# An antibody Fv against a fungal cupin domain

The target was an (S)-ureidoglycine aminohydrolase cupin domain-containing protein from leotiomyceta.

Target sequence: MSTSPLIKHNLSAAPSKSFGRVNLQSASLHNSTIQRVAIQPGGGWSADLKAQAGTDSCQKQHAGYVLSGTLGVRMDDGTEEHFGQGDVFGVAPGHDAWCVGDEEVVFVEWSAA

Starting VH and VL, each numbered sequentially: VH: EVQLVQSGAEVKKPGSSVKVSCKASGGSSSNYAISWVRQAPGQGLEWMGVIFPKSGSTNYAQKFQGRVTITADESTSTAYMELSSLRSEDTAVYYCARNDDLGGYFDSWGQGTLVTVSS VL: NFMLTQPHSVSESPGKTVTISCTRSSGSIDGQYVQWYQQRPGSAPTTVIYEDHLRPSGVPDRFSGSIDSSSNSASLTISGLKTEDEADYYCQSFDVSAKAQVFGGGTKLTVL

Computed backbone of the complex, before any changes:
Amino acid sequence: MSTSPLIKHNLSAAPSKSFGRVNLQSASLHNSTIQRVAIQPGGGWSADLKAQAGTDSCQKQHAGYVLSGTLGVRMDDGTEEHFGQGDVFGVAPGHDAWCVGDEEVVFVEWSAA
Amino acid sequence: EVQLVQSGAEVKKPGSSVKVSCKASGGSSSNYAISWVRQAPGQGLEWMGVIFPKSGSTNYAQKFQGRVTITADESTSTAYMELSSLRSEDTAVYYCARNDDLGGYFDSWGQGTLVTVSS
Amino acid sequence: NFMLTQPHSVSESPGKTVTISCTRSSGSIDGQYVQWYQQRPGSAPTTVIYEDHLRPSGVPDRFSGSIDSSSNSASLTISGLKTEDEADYYCQSFDVSAKAQVFGGGTKLTVL
């Protein structure tokens, strides 16, 4: 955690890591980690991240904002929503997420560090 | 945040088994995995295996396959590691550690449990 | 399956900068995240870097992590060395094919 009173990062220039069709870029702020996520068509948590996670569904809590494309989210209880450009989302543990349609989805999300 | 508290030190004879507990407090047991990592005197860290408490799924390092059993009791937020057929080489500090991120990093560690195997 | 190789020991003076390397023996260092742990004598390890370059809350920004694809290695850099930084340091990454965590052999940092 930086102690500087003012922090700047450019997420698009941050080191990137790809897991199949999911590309992740991350930066730390004072009390949070901010992540830019890009998911290519056909990609998502089940398709690209599940094998490493070792769980039946994603167990992380997310809050975020969709920059472009459409993000699909399905909760373990079957509730499903799609989030387009400009939508904010809050997702509890126990879900799957994916790129809807044939356009890459790009969003930012955050969590407490 | 999450605190991991392990059971106390043990002295064991060769050929016996040991079961170490790791109790988590201050967090949800359904959102994380518990790994076991050991460290022999003067040596480095060695990963033994992991349990995902919600599903009960486990993975073990090949070196310990057949000798280690990792279990969890979700109702008490406690994980257990049992190592059988103990040898003097198994003398080590045994740590539990929590991981719930992609890539498997350990964001919380127990205090360690010394297991001494001697005759 | 792969190994992570670290120098056995490094030393440097207070106020200076040290870099500890972590070289992956097979497969790309870029393929999985690299973590770094600090362990003081008699204590449990603590995380100082995760996901290649991120710092957990409470870790000062004089600790930094980086990846060098050309040498297939990760590095932990500690600037402004303090005597309290004297510890053992371990890198760690995940082996997808073995579904296993891999630690480097550890590096003893001495601050003179």

All structures and outcomes here were computed, and none was measured.

## CDR-H3 and its neighbouring loops

Under VH Leu102→Phe and VL Gln32→Ser, predicted affinity rose sharply. The leucine had rested against target Leu49; the phenylalanine lay against target Ala53 and Gly54, with a backbone hydrogen bond to Ala53. The serine kept the glutamine's bonds to target Lys17 and Gln52, while the backbones of VH Gly103 and VL Gly31 gained bonds to Gln52. The loops probably fitted more closely, though neither substitution could be credited alone. This variant became the running best.

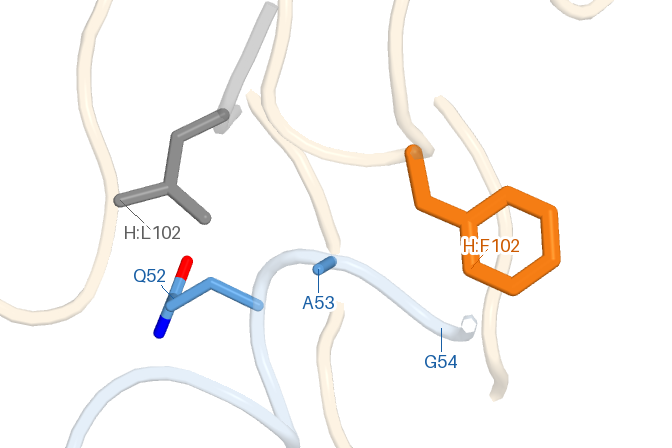
VH Leu102→Phe near target Gln52, Ala53 and Gly54, with the old binder overlaid on the new pose (old side chain gray, new orange, target blue). The close-ups each come from a single predicted structure, whose polar contacts are dashed; only those that persist from model to model count as bonds in the text.

After VH Ser57→Arg and VH Asn99→Arg, the modelled interface was about as stable as before. Neither position had made steady contact. Now VH Arg57 bonded to target Gly54 and Asp56, and VH Arg99 to the backbone of target Ala53. However, VH Asp101 lost its salt bridge to target Lys60, perhaps offsetting these additions. Neither was kept.

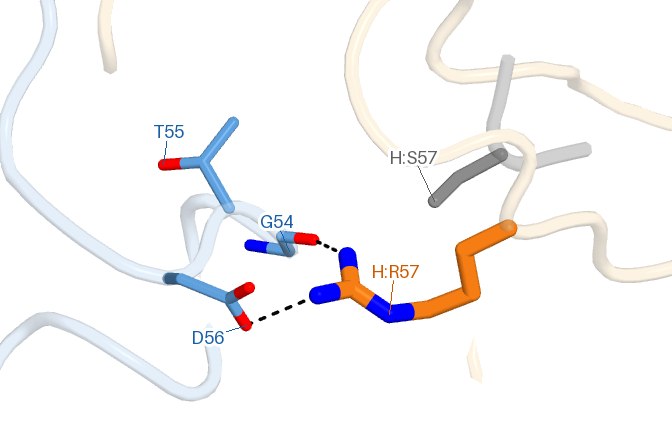
VH Ser57→Arg beside target Gly54, Thr55 and Asp56.

VH Ser57→Thr, VH Asp101→His and VL Asp30→Ser appeared to have little effect on predicted binding and were dropped. The histidine packed against target Lys60 in place of the salt bridge, and the threonine found no steady partner. VL position 30 still bonded to target Lys17 through its backbone, which requires no acidic side chain.

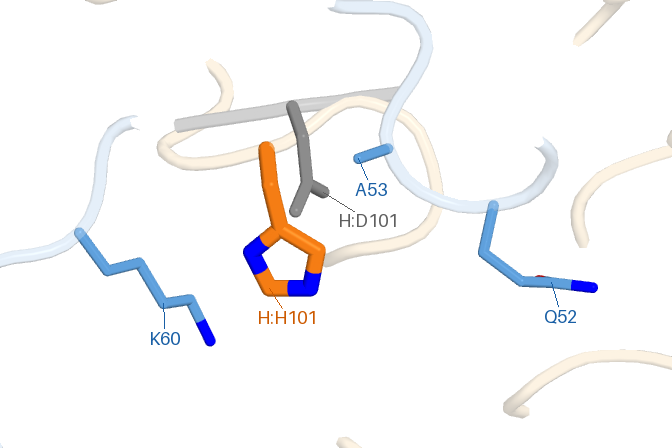
VH Asp101→His with target Gln52, Ala53 and Lys60.

## The light-chain loops

Grafting VL Ser32→Val and VL Arg55→Phe onto the running best loosened its predicted grip. Valine, having no hydroxyl, lost the hydrogen bond to target Gln52, and neighbouring VL Gly31 lost its own. The phenylalanine only grazed target Ser28, to which the arginine's backbone had bonded. Either site could have been responsible, and both substitutions were discarded.

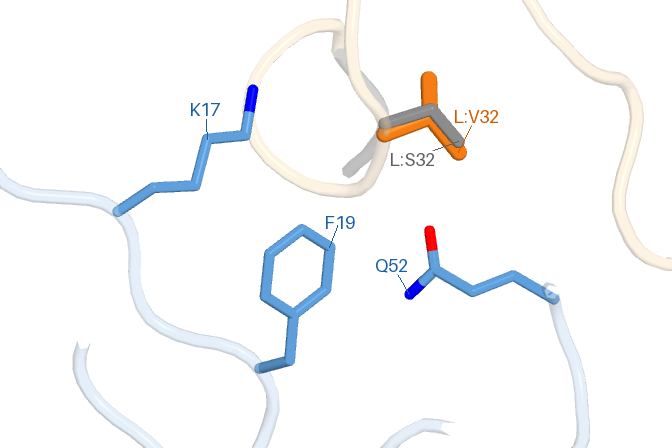
VL Ser32→Val near target Lys17, Phe19 and Gln52.

For VL Ile29→Glu, VL His53→Leu and VL Val96→Phe, the computed consequence was a large loss in complex formation. The glutamate gained a backbone bond to target Lys17, and the phenylalanine reached beyond target Ala51 to Phe19 and Gln52. But the leucine gave up the histidine's contact with target Pro15, the pose shifted, and VH Gly103 lost its bond to target Gln52. The added bulk may have displaced the binder. None was retained.

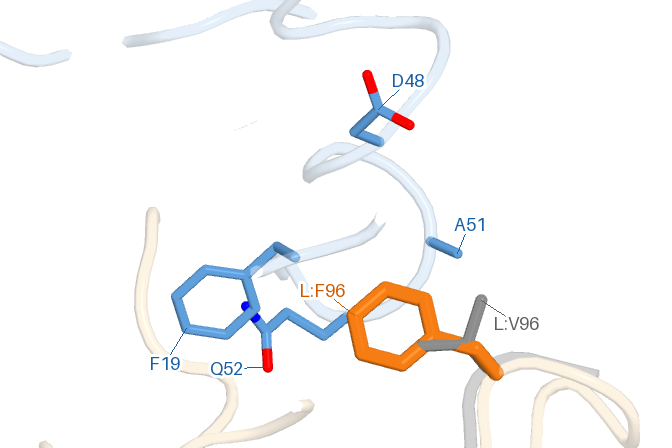
VL Val96→Phe among target Phe19, Asp48, Ala51 and Gln52, with the old binder overlaid on the new pose.

## Around target Gln52

Under VH Phe52→Tyr, VH Gly103→Glu and VL Gly31→Asp, predicted affinity fell, and the running best stood. The aromatic ring moved from target Thr55 to Gly54, and the aspartate preserved the backbone bond to target Gln52. The glutamate lost its backbone bond to that same residue, suggesting that the close approach of CDR-H3 depended on glycine's small size or flexibility.

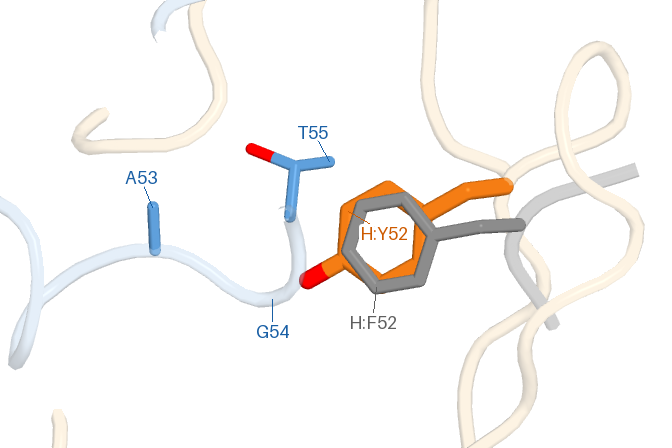
VH Phe52→Tyr beside target Ala53, Gly54 and Thr55.

After VH Asn31→Arg and VL Ser32→Arg, the modelled interface was less stable. VH position 31 remained in only glancing contact. VL Arg32 kept the serine's bonds and additionally reached target Phe19 and Asp48, but the binder shifted and VH Gly103 again lost target Gln52. Accommodating a long side chain may have cost more than its contacts returned. The pair was set aside.

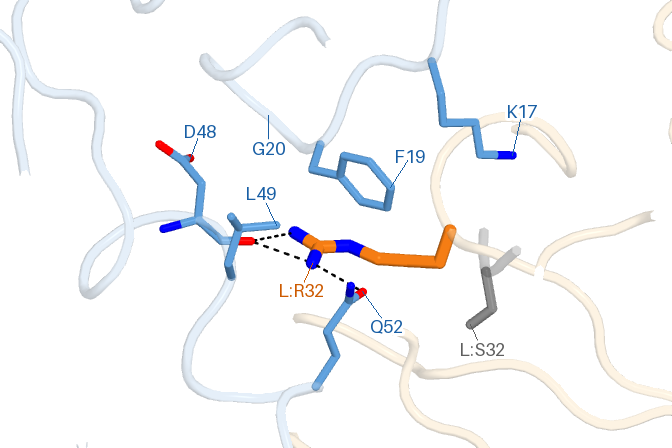
VL Ser32→Arg among target Lys17, Phe19, Asp48 and Gln52.

VH Tyr105→Asp, VL Gly31→Leu and VL Tyr50→Trp appeared to leave predicted binding much the same. They removed, respectively, a faint contact with target Ala113, the backbone bond to Gln52 and a hydrogen bond to Thr33. The contacts did not explain why these losses were tolerated. None was carried forward.

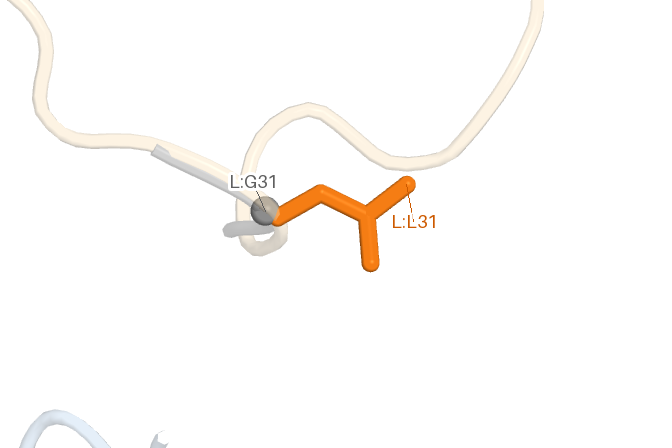
VL Gly31→Leu, with no target residue near enough to draw.

## CDR-L2 and the target strands

Grafting VL His53→Thr, VL Leu54→Arg and VL Ser57→Gly onto the running best greatly loosened its predicted grip. The threonine lost target Pro15, the arginine left target Ser26 and Ala27 for Thr33, and the glycine lost the hydrogen bond to target Asn31. The pose shifted and CDR-H3 shed contacts too, suggesting that CDR-L2 helped orient the whole Fv. The variant was discarded.

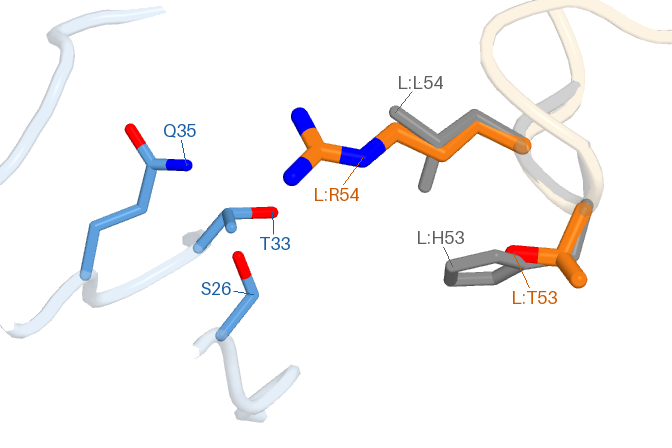
VL Leu54→Arg and His53→Thr near target Ser26, Thr33 and Gln35, with the old binder overlaid on the new pose.

## CDR-L1 and the heavy-chain loops

For VH Asn99→Gln and VL Gly31→Ser, computed complex formation showed essentially no difference. The glutamine made no steady contact, like the asparagine before it, and the serine reproduced glycine's backbone bond to target Gln52. The running best stayed unchanged.

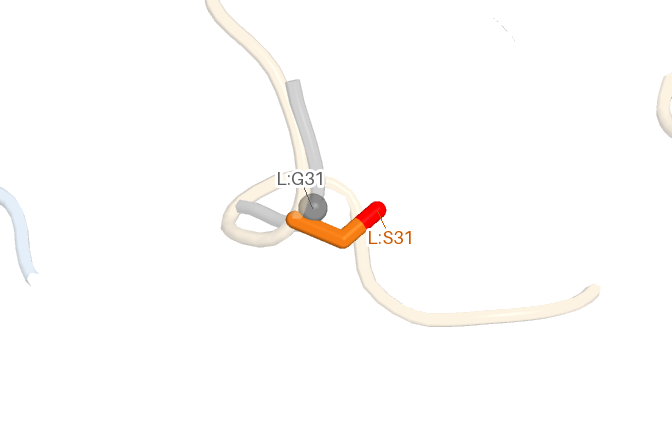
VL Gly31→Ser, with no target residue within drawing distance.

Under VH Phe52→Tyr, VL Gly31→Ser and VL Tyr33→Phe, predicted affinity went up. VL Phe33 kept target Lys17 and Phe19 and added Leu24, a nonpolar neighbour that plausibly suited a ring without a hydroxyl. VH Tyr52 covered target Gly54 as well as Thr55, while VH Phe102 exchanged target Gly54 for Gln52. The serine had seemed neutral before, pointing to the aromatic changes without isolating either. All three entered the running best.

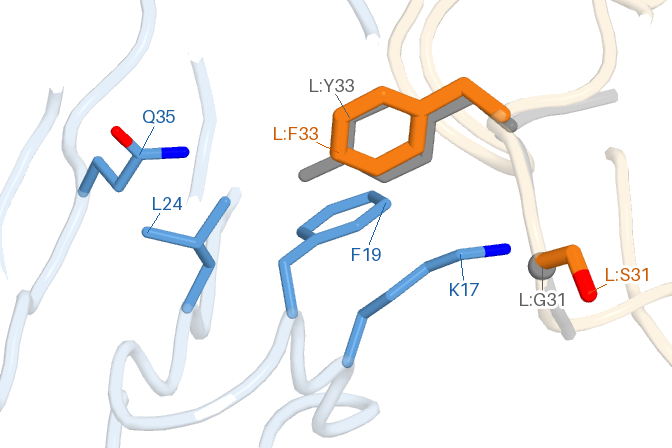
VL Tyr33→Phe and Gly31→Ser with target Lys17, Phe19, Leu24 and Gln35.

## CDR-H1 and target Gln59

After VH Asn31→Arg and VH Ser57→Arg, the modelled interface was less stable, and neither was kept. VH Arg31 lay against target Gln59 as the asparagine had, and VH Arg57 added a salt bridge to target Asp56, so the contacts left the decline unexplained. Suspicion fell on VH Arg31, shared with an earlier unfavourable variant.

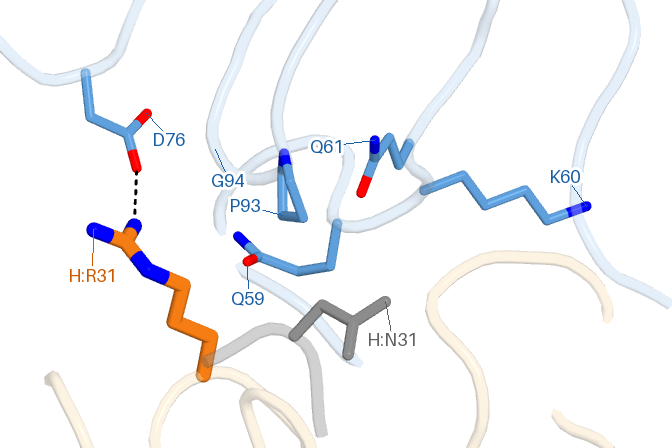
VH Asn31→Arg near target Gln59, Lys60, Gln61 and Pro93.

VH Asn31→Arg and VH Ser57→Arg, joined by VL Asp30→Ser, appeared to impair predicted binding severely. VH Arg31 hydrogen-bonded to target Gln59, but VH Arg57, while pairing with target Asp56, approached the like charge of Lys50. CDR-L2 also lost target Pro15 and Asn31. The serine kept the backbone bond to target Lys17 and had been tolerated earlier, so its apparent cost here probably depended on context. The variant was dropped.

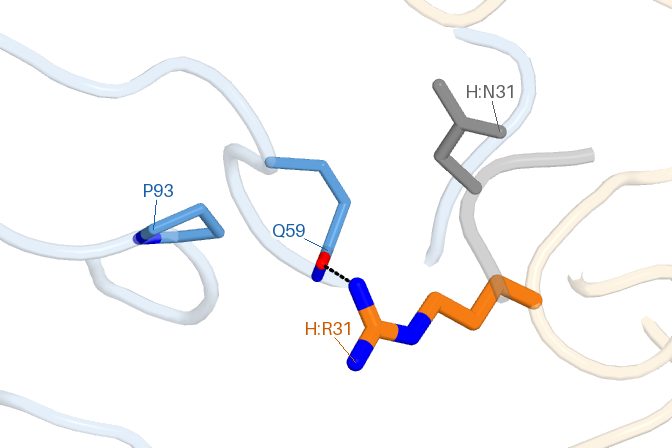
VH Asn31→Arg beside target Gln59 and Pro93, with the old binder overlaid on the new pose.

Grafting VH Asn31→Ser, VL Phe33→Trp and VL Gln101→Thr onto the running best weakened its predicted grip. The serine still met target Gln59, the tryptophan still met target Lys17, Phe19 and Leu24, and VL position 101 remained without a steady partner. These unchanged contacts offered no explanation, though the larger ring may have fitted less well. None was adopted.

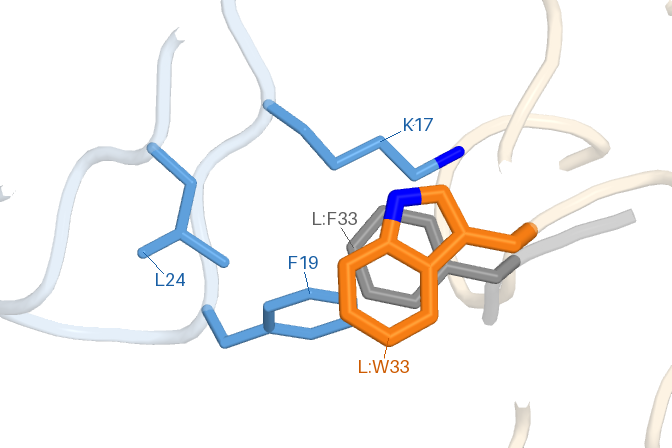
VL Phe33→Trp against target Lys17, Phe19 and Leu24.

## The whole interface

The best design carried VH Phe52→Tyr and Leu102→Phe with VL Gly31→Ser, Gln32→Ser and Tyr33→Phe. It was predicted to bind far better than the start, through a confidently modelled interface.

Final sequences: VH: EVQLVQSGAEVKKPGSSVKVSCKASGGSSSNYAISWVRQAPGQGLEWMGVIYPKSGSTNYAQKFQGRVTITADESTSTAYMELSSLRSEDTAVYYCARNDDFGGYFDSWGQGTLVTVSS VL: NFMLTQPHSVSESPGKTVTISCTRSSGSIDSSFVQWYQQRPGSAPTTVIYEDHLRPSGVPDRFSGSIDSSSNSASLTISGLKTEDEADYYCQSFDVSAKAQVFGGGTKLTVL

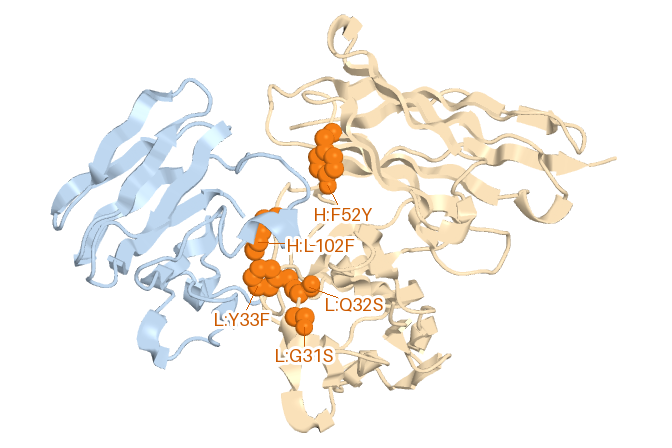
The final complex, with the target pale blue, the binder pale orange and side chains differing from the start as orange spheres.

The predictions favoured aromatic rings at three sites: VH Phe102 against target Phe19, Leu49 and Gln52; VL Phe33 against target Lys17, Phe19 and Leu24; and VH Tyr52 over target Gly54 and Thr55. Beside target Gln52 they preferred small residues, VL Ser32 and VH Gly103. They also favoured an intact CDR-L2, with VL Asp52 pairing with target Lys17, VL His53 and Leu54 supplying packing, and VL Ser57 a hydrogen bond.

Although substitutions were tested only in groups, the predictions argued against replacing VH Asn31, enlarging VL positions 32, 33 or 96, and adding contacts at the expense of the close backbone fit of CDR-H3.